Designing a minibinder against a putative lichenan-specific phosphotransferase enzyme IIA component

The target, a protein from Eubacteriales, had this sequence: MNEVDYQETAFQLILSAGNAKAMSFKAINLAKANKFEEAYKCLEEAEKELETVHSLQFGLIQKEAEGEKNDISVLLIHSQDHFMDSLLAKDMAKEFIQLYERMNKIEKIFGNL

The starting design, a 65-residue minibinder, had this one: SFGYSPEELEEEFAQEREVARVVGASAEVERLIARVRAGELDPDDGIQEMTALLRRRLAEKRRRQ

Structure prediction before any mutation:
């Protein structure tokens, strides 16, 4: 694997993690608007992006463990932060969607009196 | 609406700019950032548009190798 392949892989990792976080936030905002089917669809797409990030990051970690000396260590640390941020955002989005669903049930019971 | 803190958003923009510089899309990314800052485009929509643009440019760059 040459240096160009490493850089391209790292950029794809960064973009996938960023998109997953954006989709997670979009899912939360859809749930706030009581659009739960759309919210879960965005969450599913965020999860698919995070599978891509995990696979790419594993490849980078394995190459560093094999002793390849280059800028991969800095890029790997940066990508780990990006991945952890995106994973947390997705997990929180799942919790928020469930919370808004419970709120909507309560509002329908008491708001329709 | 729920979303990025100002600091998180600027960190995300910095990452998009780095990829944009390498693939020659800096002007296009700066226009999207300006629309997000002006409130004309939601941050999550703006980041998705930047991602789609940059993925296309990365694919074009790979094809030329």
């Amino acid at each position: 694997m040459n240096e160009v392949d490493y850089q391209e892989t790292a950029f794809q990792l960064i973009l996938s993690a960023g998109n997953a976080k954006a989709m997670s936030f979009k899912a939360i905002n859809l749930a706030k608007a009581n659009k739960f089917e759309e919210a879960y669809k965005c969450l599913e797409e965020a999860e698919k992006e995070l599978e891509t990030v995990h696979s790419l990051q594993f490849g980078l970690i394995q190459k560093e463990a094999e002793g390849e000396k280059n800028d991969i260590s800095v890029l790997l640390i940066h990508s780990q932060d990006h991945f952890m941020d995106s994973l947390l955002a997705k997990d929180m989005a799942k919790e928020f969607i469930q919370l808004y669903e419970r709120m909507n049930k309560i509002e329908k019971i008491f708001g329709n009196l | 609406s729920f979303g990025y803190s100002p600091e998180e958003l600027e960190e995300e923009f910095a990452q998009e700019r780095e990829v944009a510089r390498v693939v020659g899309a800096s002007a296009e990314v700066e226009r999207l950032i300006a629309r997000v800052r002006a409130g004309e485009l939601d941050p999550d929509d703006g980041i998705q548009e930047m991602t789609a643009l940059l993925r296309r440019r990365l694919a074009e760059k790979r094809r030329r190798q």

The site lay on the target's helices. It offered nonpolar surface at Phe11, Ile14, Leu15, Ala22, Phe25 and Ile28, along with His78, His82 and charged residues such as Glu8, Lys21, Lys26 and Glu49. The binder met it with an N-terminal loop and its first and third helices. All structures and outcomes here were computed, and none was measured at the bench. Each round was built on and compared with the current lead, the best design up to that point.

Round 1 combined Phe2Tyr in the binder's loop with Arg55Lys in helix 3, and the pair was predicted to diminish binding. Tyr2 lay against the target's Phe25 and Ile28 as phenylalanine had, and Lys55 preserved arginine's hydrogen bond to target Ser16 and salt bridge to target Glu49. The binder's Tyr4 did lose a hydrogen bond to the backbone of target Ala22, but neither change could be singled out as the cause. Both were dropped.

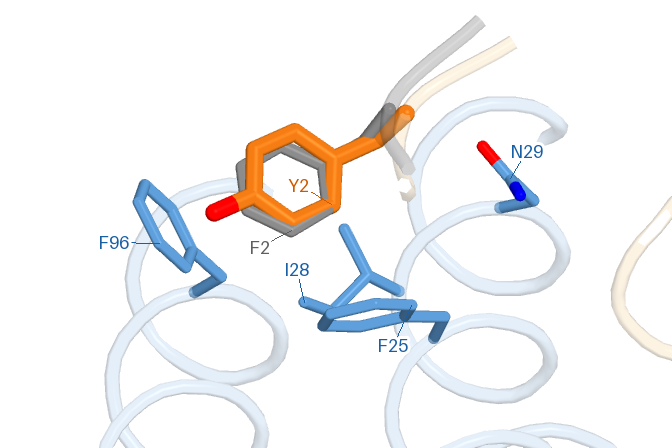
Phe2Tyr beside target Phe25, Ile28 and Asn29, with the old side chain in gray, the new one in orange and the target's residues in blue. In every panel, a dashed line is a polar contact in that particular model; some don't hold up in repeat predictions, and the text doesn't count them.

In round 2, Ala52Gln in helix 3 left predicted binding essentially unchanged. Neither side chain made lasting contact with the target, so the added amide had no evident partner there. The starting design remained the current lead.

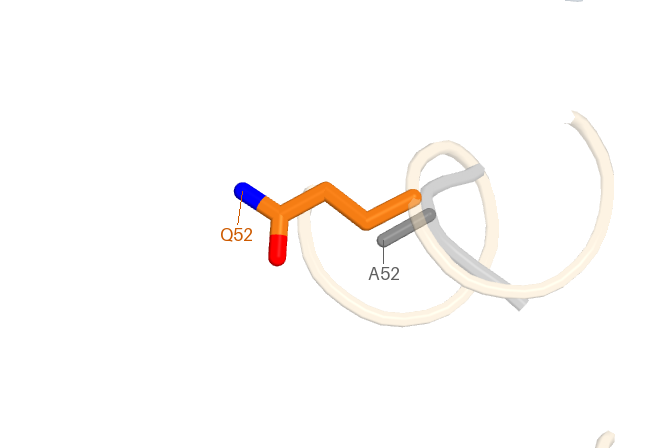
Ala52Gln, with no target residue near enough to be drawn.

Round 3 brought Asp44Phe, also in helix 3, which was predicted to stabilize the complex. Aspartate had rested against the target's Ala22 alone, whereas phenylalanine reached Ala22, Phe25 and Lys26. An aromatic ring suits a methyl group, another ring and the hydrocarbon stem of a lysine, and it probably covered them at less cost than a carboxylate that prefers water. The binder's Gln48 also gained a hydrogen bond to target Glu45. This design became the current lead.

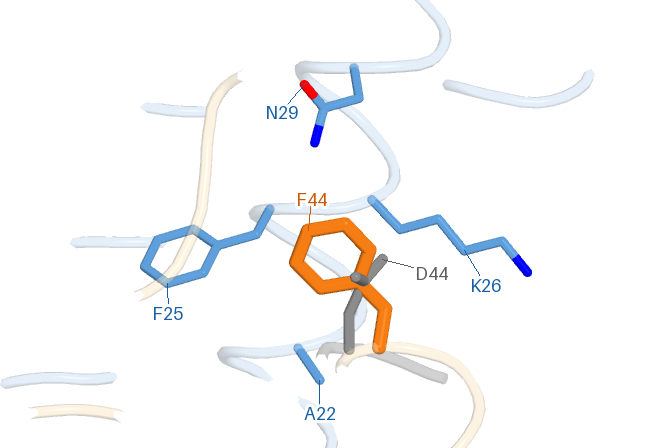
Asp44Phe with target Ala22, Phe25, Lys26 and Asn29.

Glu12Asp and Val19Gln, made together in helix 1 for round 4, were predicted to destabilize the complex severely. In the current lead Glu12 only grazed the target, and Asp12 formed a salt bridge with target Lys21. However, Val19 had nestled against target Phe11 and Leu15, and Gln19 kept only Phe11. The binder's Phe2 also lost its hold on the target. A polar amide on a greasy patch was a plausible culprit, though the two changes were not separated. Neither was kept.

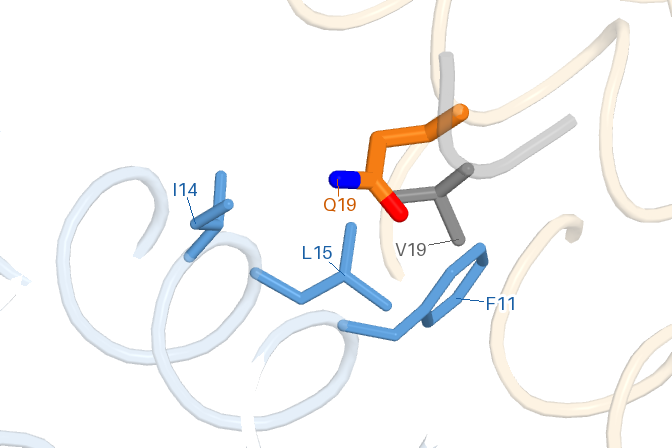
Val19Gln with target Phe11, Ile14 and Leu15.

Round 5 tried Leu58Tyr in helix 3, and it was predicted to diminish binding. Leucine had leaned on the target's Phe11, and tyrosine touched Glu8 as well. Elsewhere, the binder's Glu12 gained a hydrogen bond to target His82 while Gln48 lost its bond to target Glu45. The larger, more polar ring may have fitted less comfortably despite its longer reach. Leu58 stayed.

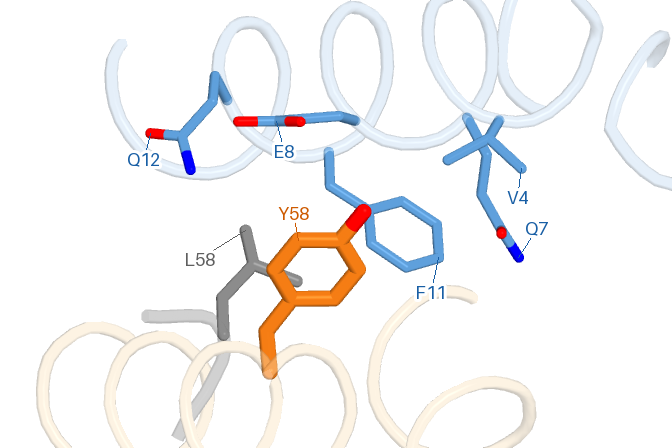
Leu58Tyr among target Gln7, Glu8, Phe11 and Gln12.

For round 6, Glu16Arg in helix 1 was paired with Arg55Ala, and the result was a predicted destabilization. Arg16 lay along the target's Leu15 and hydrogen-bonded to its backbone, where glutamate had hardly reached. Ala55, though, was too short to retain the bonds to target Ser16 and Glu49, and the binder's Tyr4 lost part of its grip. Removing those polar links could have outweighed any gain, but this remained an inference. The pair was discarded.

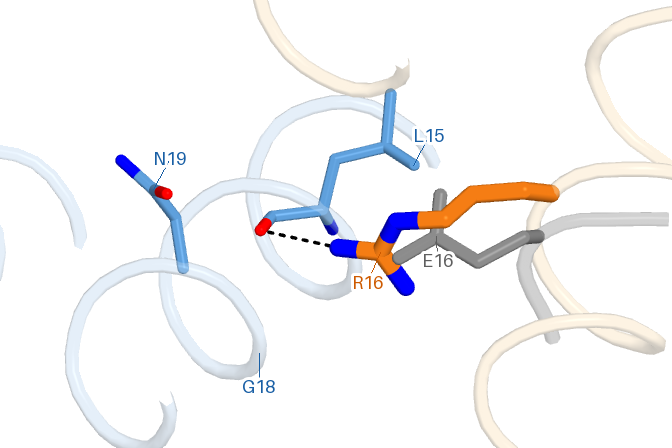
Glu16Arg near target Leu15, Gly18 and Asn19.

Round 7 joined Gly3Trp in the loop to Thr51Gln in helix 3, and binding was predicted to diminish sharply. Gly3 had just brushed the target's Phe25, while Thr51 had sat against its Leu15 and Asn19. The new design could not be placed reliably on the target, so its contacts offered no explanation. Tryptophan might have strained a loop that needed glycine's flexibility, or glutamine might have crowded the interface. The current lead stood.

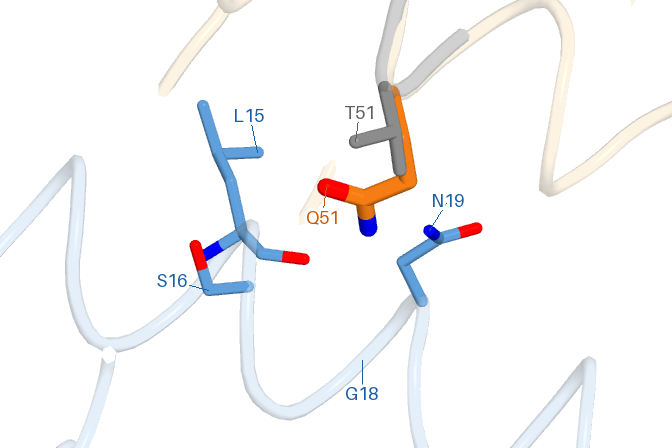
Thr51Gln with target Leu15, Ser16, Gly18 and Asn19.

In round 8, Glu16Phe was predicted to boost binding. Where glutamate had scarcely met the target's Leu15, phenylalanine settled over both Leu15 and Gly18. Glycine has no side chain and leaves a shallow hollow on a helix, which a flat ring can cover. As at position 44, replacing an acid with a ring probably buried more nonpolar surface. The change was carried forward.

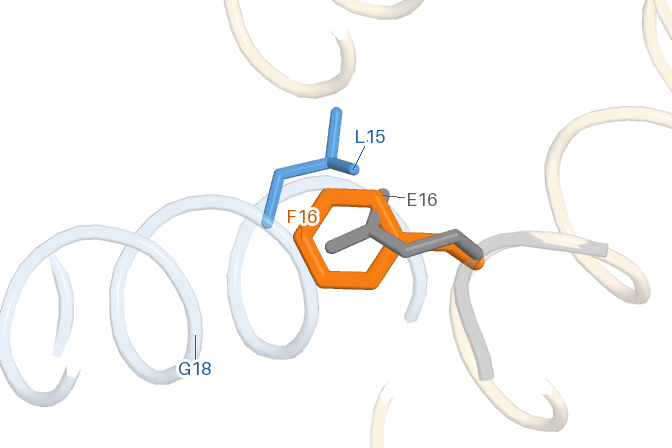
Glu16Phe with target Leu15 and Gly18.

Round 9 combined Gln15Leu in helix 1 with Ala52Gln, and together they were predicted to stabilize the complex. The binder's Gln15 had touched and hydrogen-bonded to target His82. Leucine gave up that bond but fitted against target Ile14, His78 and His82, a reminder that histidine rings also offer faces for packing. Gln52 again stayed clear of the target. Since it had been neutral alone in round 2, the leucine was the likely source of the gain. Both changes entered the current lead.

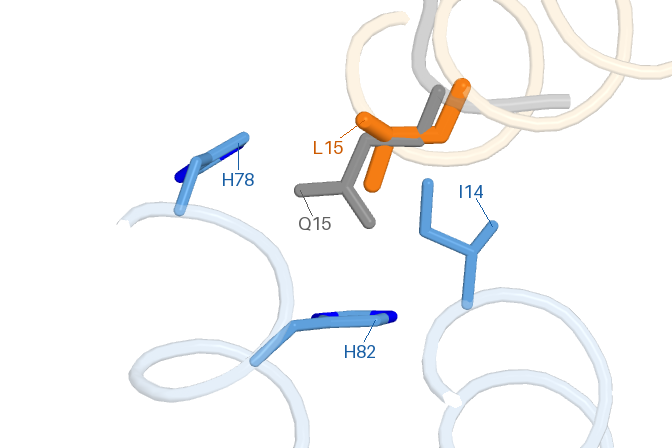
Gln15Leu with target Ile14, His78 and His82.

Asp45Glu in helix 3, the change in round 10, was predicted to diminish binding. The binder's Asp45 had formed a salt bridge with target Lys26, but glutamate found no stable partner, and the bond from binder Gln48 to the target's own Glu45 vanished too. The charge was the same, so the extra methylene presumably misplaced it. Aspartate was retained.

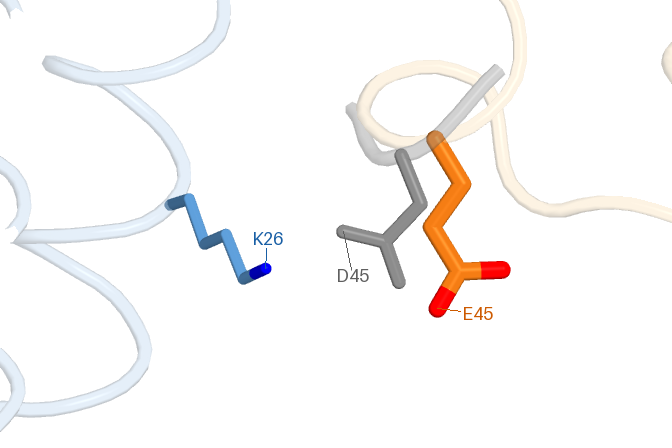
Asp45Glu and target Lys26.

Round 11 tested Glu12Tyr, which was predicted to destabilize the complex greatly. Tyrosine kept the hydrogen bond that glutamate made to target His82 and added packing against target Gly18, Lys21 and His82. Meanwhile, the binder's Leu15 lost target His78, and its Phe16 lost target Gly18. The bulky ring appeared to compete with neighbors that already fitted well. It was not adopted.

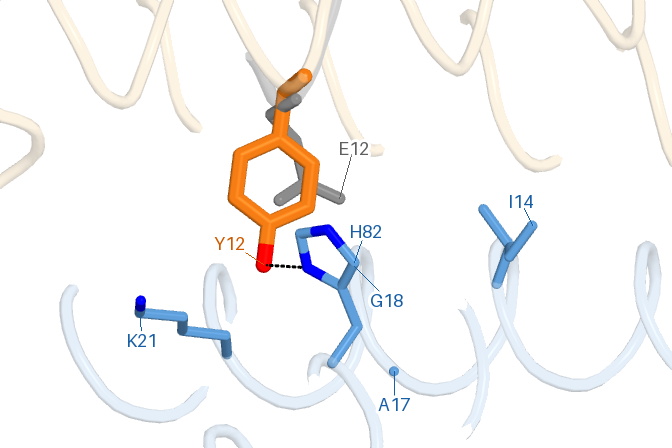
Glu12Tyr with target Ile14, Ala17, Gly18, Lys21 and His82.

In round 12, Tyr4Phe in the loop and Val19Ile in helix 1 were together predicted to diminish binding. Phe4 still lay against the target's Lys21, Ala22 and Phe25, but it had no hydroxyl to bond to the Ala22 backbone. Ile19 added target Ile14 to valine's contacts, while the binder's Phe16 again slipped off target Gly18. The missing bond, the extra bulk or both could have been responsible, and neither change was kept.

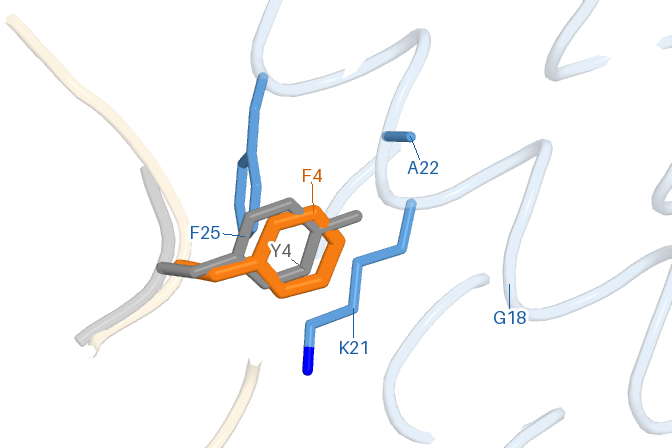
Tyr4Phe with target Gly18, Lys21, Ala22 and Phe25.

Phe2Ile, in round 13, made no appreciable difference to predicted binding. Isoleucine covered the target's Phe25 and Ile28 as phenylalanine had, and the backbone hydrogen bond to target Asn29 survived. An aromatic ring therefore seemed unnecessary here. The current lead kept Phe2.

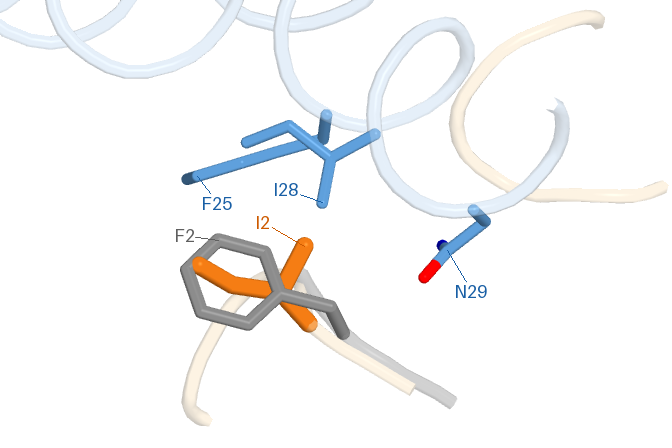
Phe2Ile with target Phe25, Ile28 and Asn29.

Round 14 made Phe44Arg, and the complex was predicted to be much less stable. Arginine reached the same target residues, Ala22, Phe25 and Lys26, but brought a positive charge to a largely nonpolar patch beside a lysine. The binder's Gln48 also traded its contacts with target Met23 and Glu45 for a bond to Lys26. Both aspartate and arginine had now fared worse than phenylalanine, suggesting that this spot disfavored charge of either sign. Phe44 stayed.

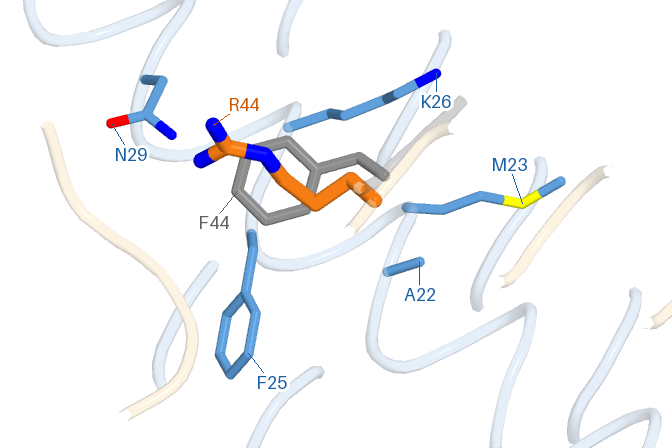
Phe44Arg with target Ala22, Met23, Phe25, Lys26 and Asn29.

With Arg62Ala in round 15, predicted binding held about steady. The change removed a salt bridge between the end of helix 3 and the target's Glu8, and alanine made no contact in its place. That bridge probably contributed little, as is common for charge pairs exposed to water. The current lead was unchanged.

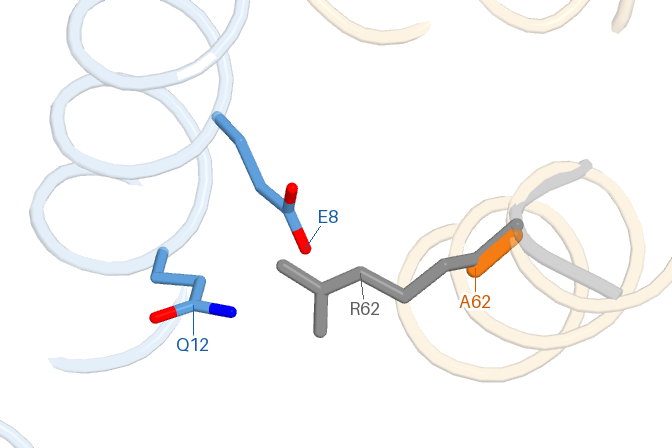
Arg62Ala near target Glu8 and Gln12.

Round 16 tried Leu54Ile in helix 3, which was predicted to destabilize the complex. Both side chains rested on the target's Leu15, so the contacts did not account for the difference. Isoleucine branches nearer the backbone and may have suited the helix or the space less well. Leucine was kept.

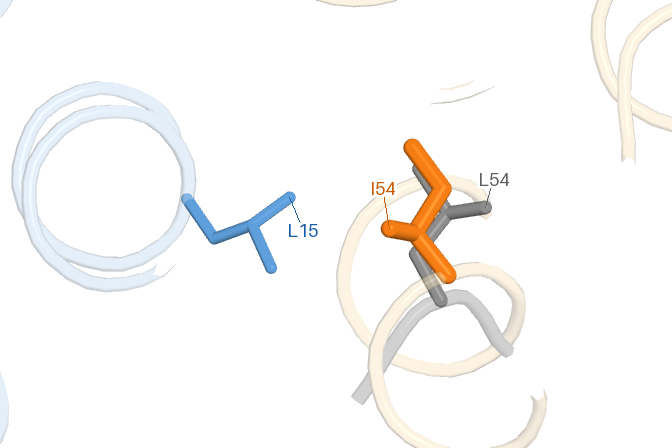
Leu54Ile and target Leu15.

The best design overall came from round 9 and carried Gln15Leu, Glu16Phe, Asp44Phe and Ala52Gln. It was predicted to bind far better than the starting design, with a confidently modelled interface.

Its sequence was: SFGYSPEELEEEFALFREVARVVGASAEVERLIARVRAGELDPFDGIQEMTQLLRRRLAEKRRRQ

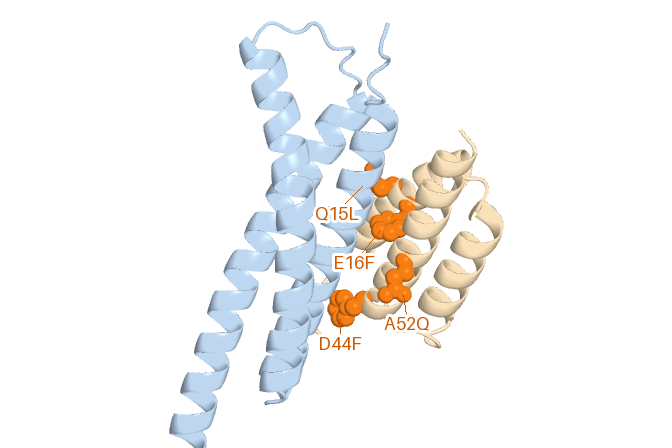
The final complex, with the target in pale blue, the binder in pale orange and the side chains that differ from the start as orange spheres.

The predictions favored a binder that covered this target's nonpolar surface with well-fitted hydrophobic side chains. Phenylalanine suited binder position 44, over target Ala22, Phe25 and Lys26, and position 16, over target Leu15 and Gly18. Leucine suited position 15, against target Ile14 and the two histidines. The binder's Val19, Leu54 and Leu58 were best left in place around target Phe11 and Leu15, while position 2 accepted phenylalanine or isoleucine.

Among the binder's polar residues, the predictions favored the short Asp45 facing target Lys26, and Glu12 near target His82. They also supported keeping Tyr4, Arg55, Gly3 and Thr51, though those were only changed in pairs. Positions 52 and 62 mattered little. The things to avoid were charge at position 44, tyrosine at 12 or 58, and the assumption that a similar side chain or an added contact would be harmless.